User: The target is a DUF2591 domain-containing protein from Betaproteobacteria.

Target sequence: MKVAELKGALLDYWAGKTDGKKVFIHACVNGAACSVHDRTQWSESSNYSPSTDWSQGGPITEREGIEMFYITKGDVKLPYACFKGLQYSGPDPLIAAMRCYVASKFGEEVPDE

Starting minibinder: SERRARERALIREKAAEIVRILMEAKAAGKSPEEASDLWDRFAAENMKGIPNGEDRFENVALSLLHAELKAERANQ

Here is the predicted structure of the unmutated complex.
């Protein structure tokens, strides 16, 4: 699957894999969701959504130094991110940033699983 | 393909098996470190030769474990 097409729980999952976390995708009432688990402590999993939750994604972008910006074309601002010579767009800058983050480890494609 | 279907079925079977093993270990008072060791050895042994097998296994097994731990707490 192309990193440029990743969104939602799949993007969160691959972002978690990039960050070295124990992540999994599961069904929810609103579709798929991604959670993070620490199986070494018998604890329950918690929601993992760095691509849509700035409190989770912001620290990643700050720690890694991922640039987020907009390019204005006519009446619209197009969100982009840049990291380690990679550039991605998205519906918002956080999605663009997480795509850059994932691509920095896995390249332009991830497994379809 | 039939090969990919067999791989998915094996992953699901082994994920359910490791969750049962872990829940028994928890009930027996095993440490989180012992649980982590059980998981690592089980995944390495059972996912040999499956493309991206350990990550696919982890996804299914963590989902099942999450449900089991939630159900256990709800019954306390």
């Amino acid at each position: 699957m192309k990193v440029a097409e990743l969104k939602g729980a799949l993007l969160d999952y691959w972002a978690g894999k990039t960050d070295g976390k124990k992540v999994f995708i599961h069904a929810c009432v609103n579709g798929a969701a991604c959670s993070v688990h620490d199986r070494t402590q018998w604890s329950e999993s918690s929601n993992y959504s760095p691509s849509t939750d700035w409190s989770q994604g912001g620290p990643i972008t700050e720690r890694e130094g991922i640039e987020m910006f907009y390019i204005t074309k006519g009446d619209v601002k197009l969100p982009y991110a840049c990291f380690k010579g990679l550039q991605y767009s998205g519906p918002d800058p956080l999605i663009a940033a997480m795509r850059c983050y994932v691509a920095s480890k896995f390249g332009e494609e991830v497994p379809d699983e | 393909s039939e090969r990919r279907a067999r791989e998915r079925a094996l992953i699901r079977e082994k994920a359910a098996e490791i969750v049962r093993i872990l829940m028994e270990a928890k009930a027996a008072g095993k440490s989180p470190e012992e649980a982590s060791d059980l998981w690592d050895r089980f995944a390495a042994e059972n996912m040999k030769g499956i493309p991206n097998g350990e990550d696919r296994f982890e996804n299914v097994a963590l989902s099942l474990l999450h449900a089991e731990l939630k159900a256990e707490r709800a019954n306390q």

Model: Every structure and outcome here is a prediction, and none comes from measurement.

User: What does p.Glu58Gln/p.Ser63Trp do to the binder?

Model: It comes out far behind the start in the prediction. In the original helix 3, Glu58 forms salt bridges with target Lys17 and Lys22, and Ser63 rests against target Phe24. The mutant cannot be placed reliably; lost charge, added bulk or both could be responsible.

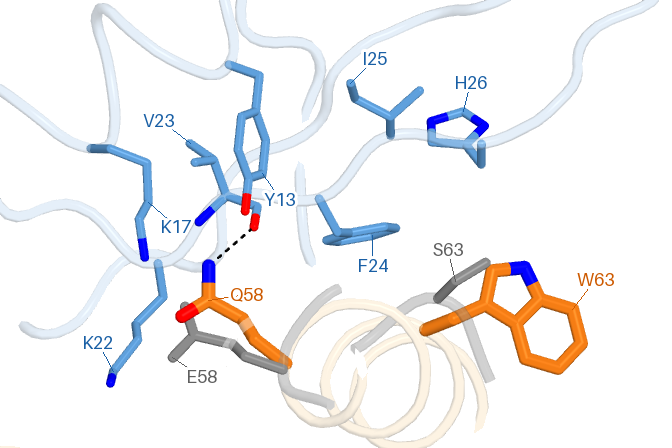
The p.Glu58Gln/p.Ser63Trp changes, with old side chains gray, new ones orange, and target residues, including Lys17, Lys22 and Phe24, blue. Each close-up shows one of several predicted models, with close polar atoms joined by dashes; the text goes by what most predictions agree on, which may be fewer bonds.

User: What about p.Lys70Asn in helix 3?

Model: The predicted effect is negative. Lys70 lies against target Glu44, whereas the shorter, neutral asparagine finds no lasting partner. Binder Ser63 also loses contact with target Phe24.

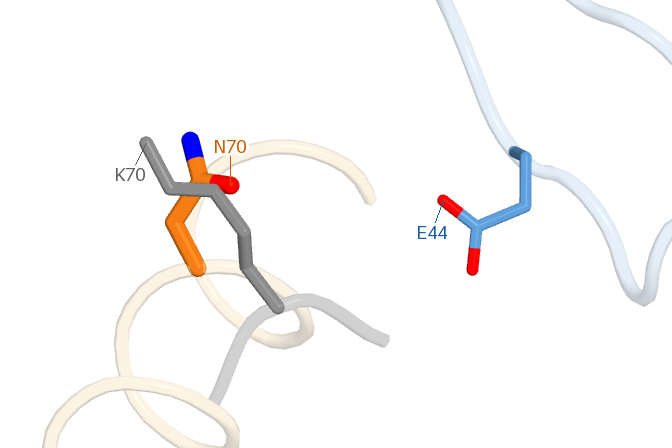
The p.Lys70Asn change with target Glu44.

User: And p.Leu22Val/p.Lys70Met?

Model: The prediction is about level, so the start remains the running best. Val22 in helix 1 keeps leucine's contact with target Trp42, while Met70 only grazes target Glu44. Elsewhere, gains and losses may cancel: binder Asp40, for example, switches its salt bridge from target Arg39 to Lys22.

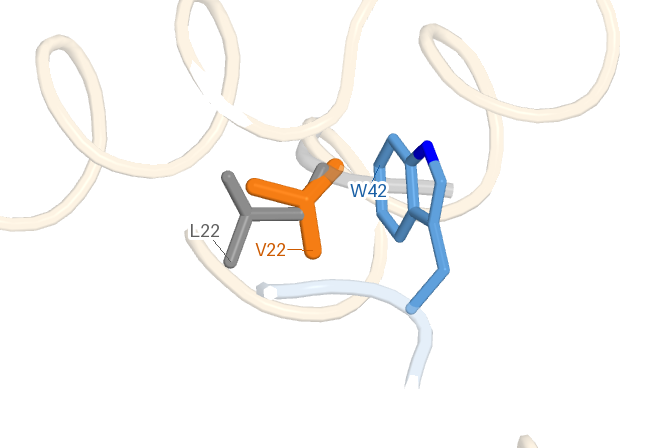
The p.Leu22Val change with target Trp42.

User: How does p.Arg56Val fare?

Model: It is expected to hurt. Arg56 in helix 3 forms a salt bridge with target Glu113. Valine is uncharged and hardly reaches that residue, which probably explains the setback.

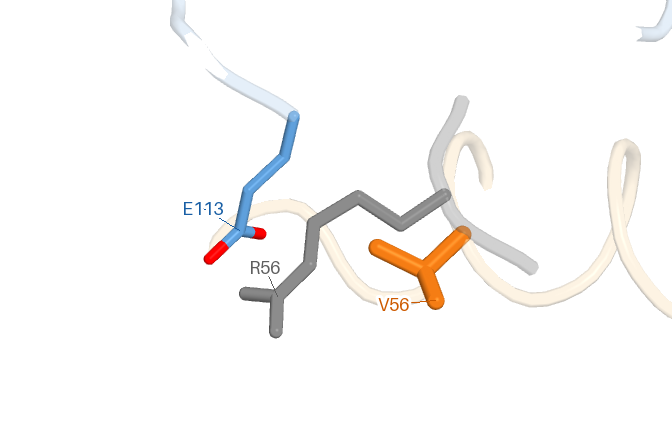
The p.Arg56Val change with target Glu113.

User: What does p.Leu22Val do alone?

Model: It comes out ahead in the prediction and becomes the running best. The smaller side chain still meets target Trp42. Binder Ser36 gains hydrogen bonds to target Arg39 as binder Trp39 loses contact there, and binder His66 gains one to the backbone of target Ser45. The benefit may come from this resettling, and Met70 apparently offsets it in the earlier pair.

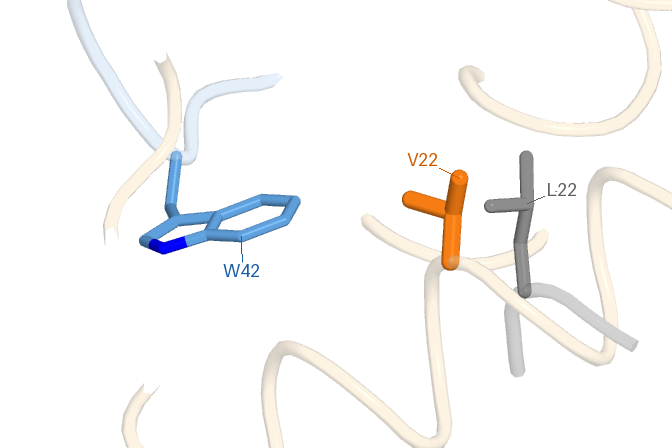
The p.Leu22Val change beside target Trp42.

User: With Val22 carried forward, what about p.Glu33Asp?

Model: This mutant falls behind in the prediction. Glu33 in helix 2 brushes target Arg39 and Thr40, and aspartate brushes only Arg39. Such faint contacts do not explain the result.

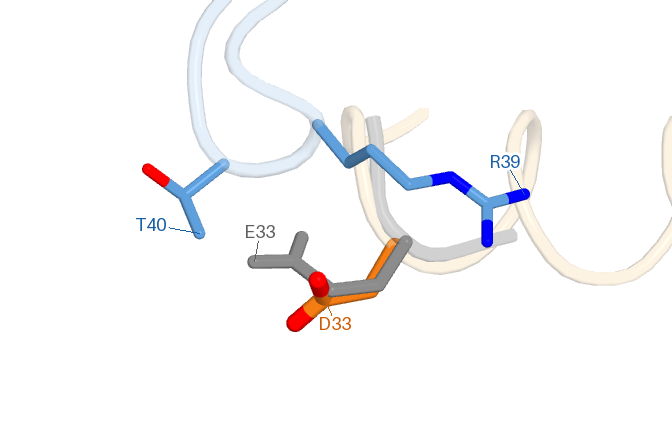
The p.Glu33Asp change with target Arg39 and Thr40.

User: And p.Lys70Ala?

Model: The predicted effect is strongly negative. Alanine still touches target Glu44, so contact alone does not account for it. Lysine's positive charge near that acidic residue may be what matters.

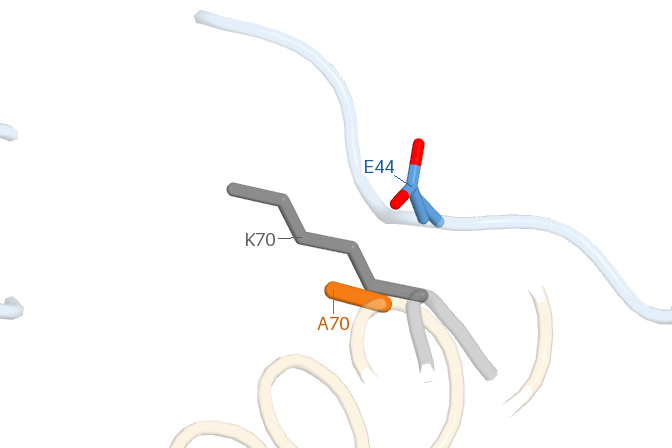
The p.Lys70Ala change with target Glu44.

User: What happens with p.Asn52Asp/p.His66Phe?

Model: The pair is expected to hurt badly. In the running best, loop residue Asn52 skims target Pro111 and Glu113, while His66 in helix 3 contacts target Phe24 and hydrogen-bonds to the Ser45 backbone. The mutant has no dependable placement. Phenylalanine cannot make that bond, and aspartate may repel Glu113, but their effects cannot be separated.

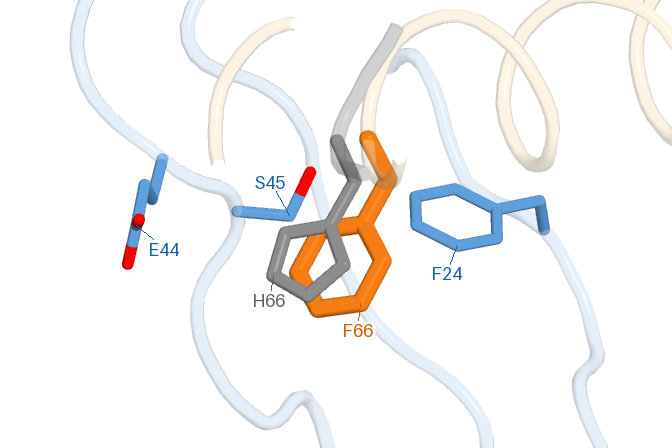
The p.His66Phe change with target Phe24, Glu44 and Ser45.

User: How about p.His66Asn/p.Leu69Pro?

Model: The prediction puts it far behind. Asn66 still touches target Phe24 and hydrogen-bonds to Ser45, but Pro69 loses leucine's contacts with target Ser43 and Glu44. The backbone hydrogen bond between binder Lys30 and target Trp42 also disappears. Proline may distort helix 3, though either change could contribute.

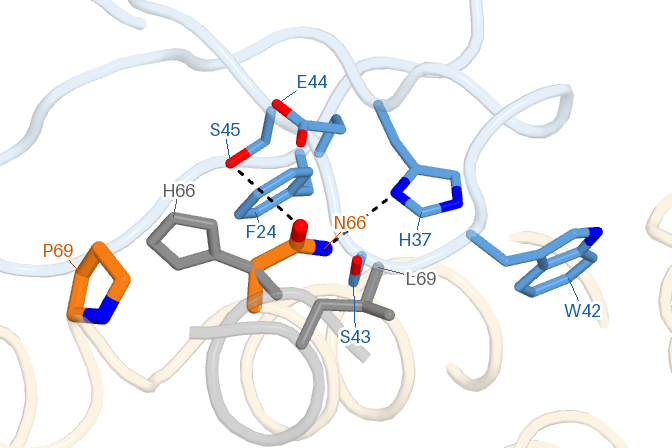
The p.His66Asn/p.Leu69Pro changes with target residues including Phe24, Ser43, Glu44 and Ser45.

User: What does p.Lys70Gln do?

Model: Its predicted effect is negative. Glutamine makes only glancing contact with target Glu44. Despite new packing elsewhere, binder Lys30 and Ser36 lose their hydrogen bonds to target Trp42 and Arg39, respectively. Every replacement at position 70 so far removes the positive charge, a plausible shared cost.

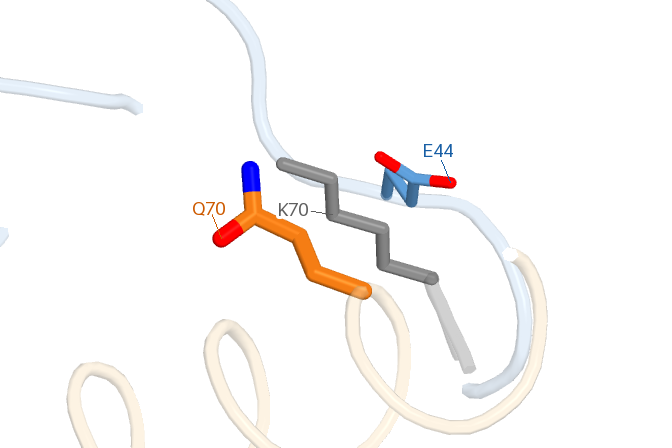
The p.Lys70Gln change with target Glu44.

User: And p.Glu33Gln/p.Asn52Leu?

Model: It comes out behind in the prediction. Leu52 sits more fully against target Pro111 than asparagine does, while Gln33 loses glutamate's faint contacts with target Arg39 and Thr40. These contacts offer no clear explanation, and neither change is isolated.

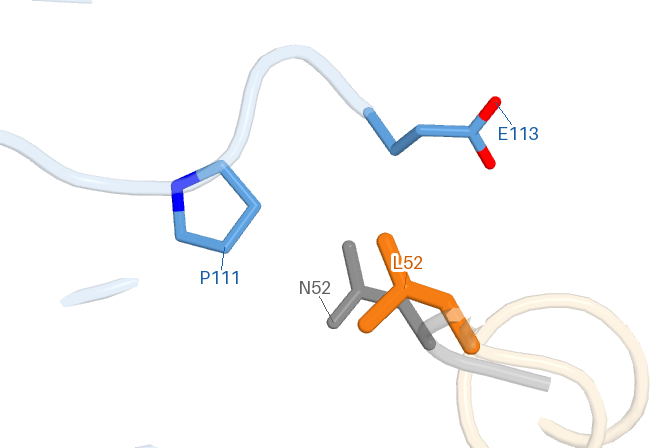
The p.Asn52Leu change with target Pro111 and Glu113.

User: What about p.Leu62Lys?

Model: It is expected to hurt considerably. Leu62 in helix 3 nestles among target Lys22, Phe24 and His37. Lysine keeps the two ring contacts and hydrogen-bonds to target Gln41, but leaves Lys22, which also loses its salt bridge with binder Glu58. A positive charge probably suits this partly hydrophobic spot poorly, especially beside another lysine.

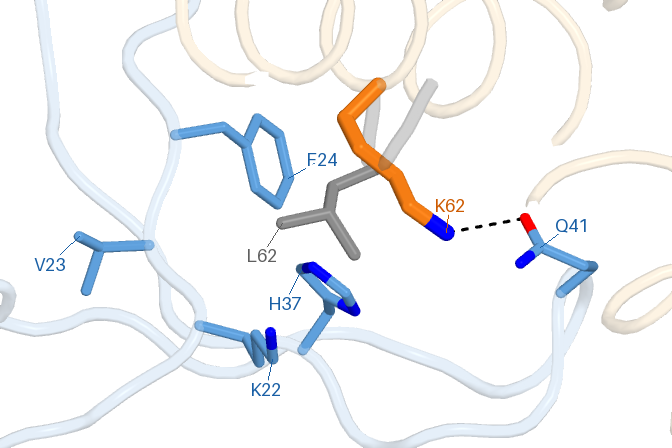
The p.Leu62Lys change with target residues including Lys22, Phe24, His37 and Gln41.

User: How does p.Pro32Gly/p.Leu62Tyr fare?

Model: It lands far behind in the prediction. Pro32 in helix 2 normally lies against target Thr40, Gln41 and Trp42, and Leu62 fills the patch at target Phe24. No trustworthy arrangement emerges for the mutant. Glycine may loosen the helix, or tyrosine may crowd the patch.

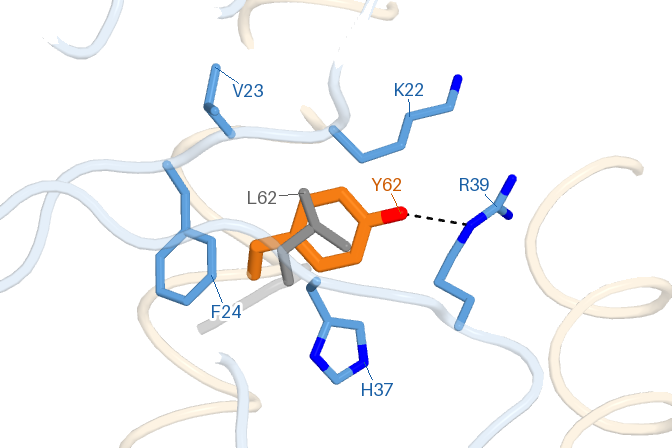
The p.Leu62Tyr change with target residues including Lys22, Phe24 and His37.

User: And p.Val22Leu/p.Pro32Gly?

Model: A large negative effect is predicted. Leu22 still meets target Trp42, but the hydrogen bonds gained with valine vanish, and Gly32 only skims the target loop that proline rests on. Undoing Val22 is probably part of the cost, and losing proline's rigid ring may add to it.

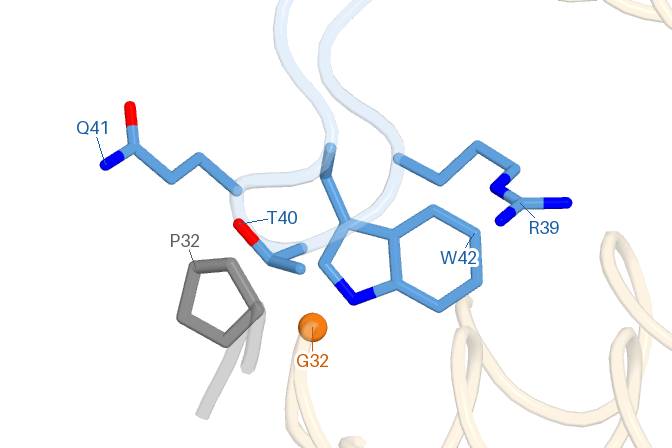
The p.Pro32Gly change with target Arg39, Thr40, Gln41 and Trp42.

User: What does p.Leu69Met do?

Model: The mutant comes out far behind in the prediction. Leu69 contacts target Ser43 and Glu44, whereas methionine shifts to Trp42 and Ser43. Binder Leu65 leaves target His37, and binder His66 loses its hydrogen bond to target Ser45. Leucine's branched shape may help seat this stretch of helix 3.

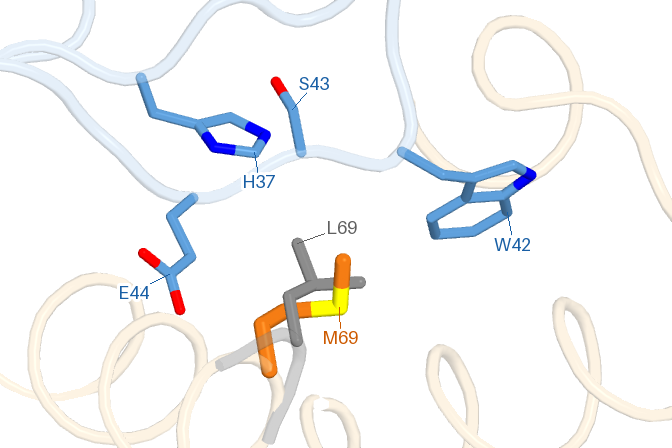
The p.Leu69Met change with target His37, Trp42, Ser43 and Glu44.

User: How about p.Glu58Tyr?

Model: This change is expected to hurt. Glu58 forms a salt bridge with target Lys22, while tyrosine merely brushes Lys22 and Phe24. Binder Ser36 also loses its hydrogen bonds to target Arg39. A preference for negative charge here would fit both this mutant and the one containing Gln58.

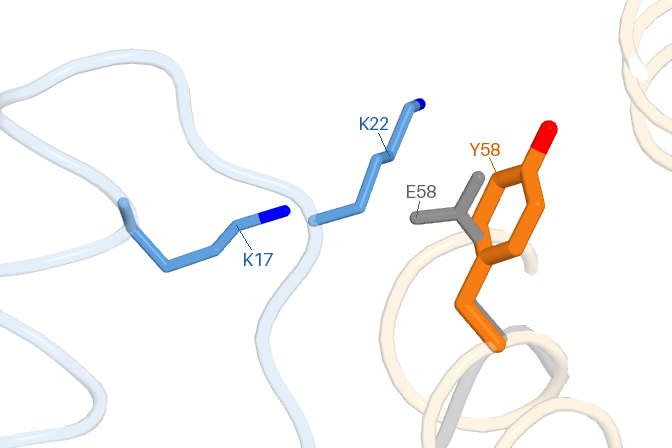
The p.Glu58Tyr change with target Lys17 and Lys22.

User: What happens with p.Ser36Tyr/p.Glu54Ile?

Model: The predicted effect is positive, and both changes enter the running best. Ser36 in helix 2 hydrogen-bonds to target Arg39; tyrosine instead bonds to target His37 and packs against His37, Arg39 and Trp42. Binder Glu58 gains a salt bridge with target Arg39. Position 54 in helix 3 has no persistent target contact before or after. Tyrosine's broad ring and hydroxyl are thus the likelier cause, but no mutant isolates that change.

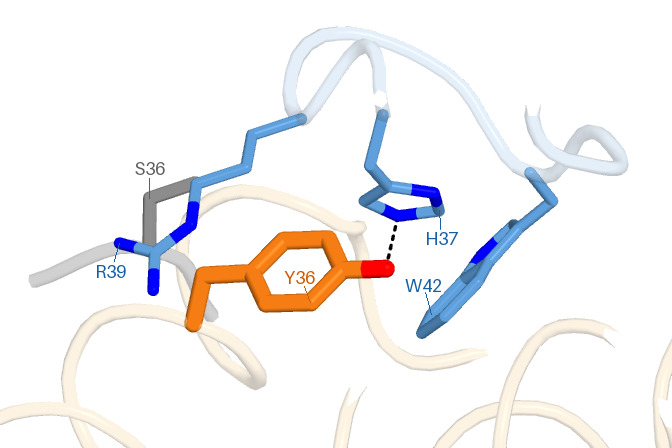
The p.Ser36Tyr change with target His37, Arg39 and Trp42.

User: Which design is best overall?

Model: The one carrying p.Leu22Val/p.Ser36Tyr/p.Glu54Ile, which comes out far ahead of the start in the prediction and has a confidently modelled interface.

Its sequence: SERRARERALIREKAAEIVRIVMEAKAAGKSPEEAYDLWDRFAAENMKGIPNGIDRFENVALSLLHAELKAERANQ

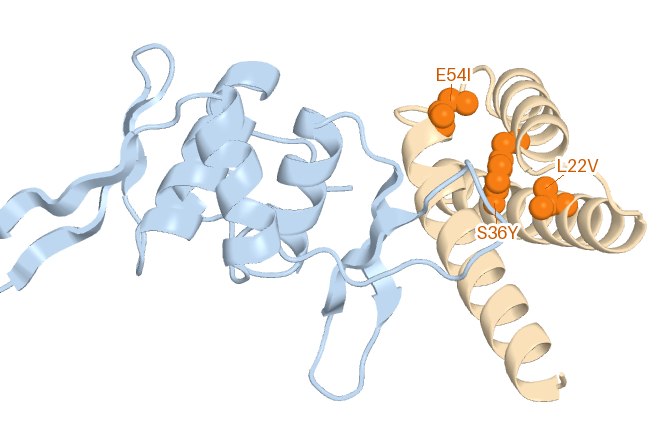
The final complex, with the target pale blue, the binder pale orange, and the p.Leu22Val/p.Ser36Tyr/p.Glu54Ile side chains as orange spheres.

User: What does this target want from a binder?

Model: The predictions favor close packing around two aromatic target residues. Trp42 is surrounded by binder Val22, Lys26, Pro32, Ala35 and Tyr36, with a backbone hydrogen bond from Lys30. Valine is preferred to leucine at 22, and tyrosine at 36 is favored at least alongside Ile54. Target Phe24 meets binder Asn59, Leu62, Ser63 and His66, with the polar Asn59 and His66 also bonding to the target backbone. Nearby, binder position 69 does much better with leucine than methionine.

Around these patches, the predictions favor complementary charges: binder Asp40, Asp55 and Glu58 facing target Arg39, Lys17 and Lys22, binder Arg4 and Arg56 facing target Glu113, and binder Lys70 and Arg73 facing target Glu44.

They disfavor neutral replacements at binder positions 56, 58 and 70, lysine at 62 and aspartate at 33. Glycine at 32, proline at 69, and tyrosine, tryptophan and phenylalanine at 62, 63 and 66, respectively, also look risky, although each appears only alongside another change.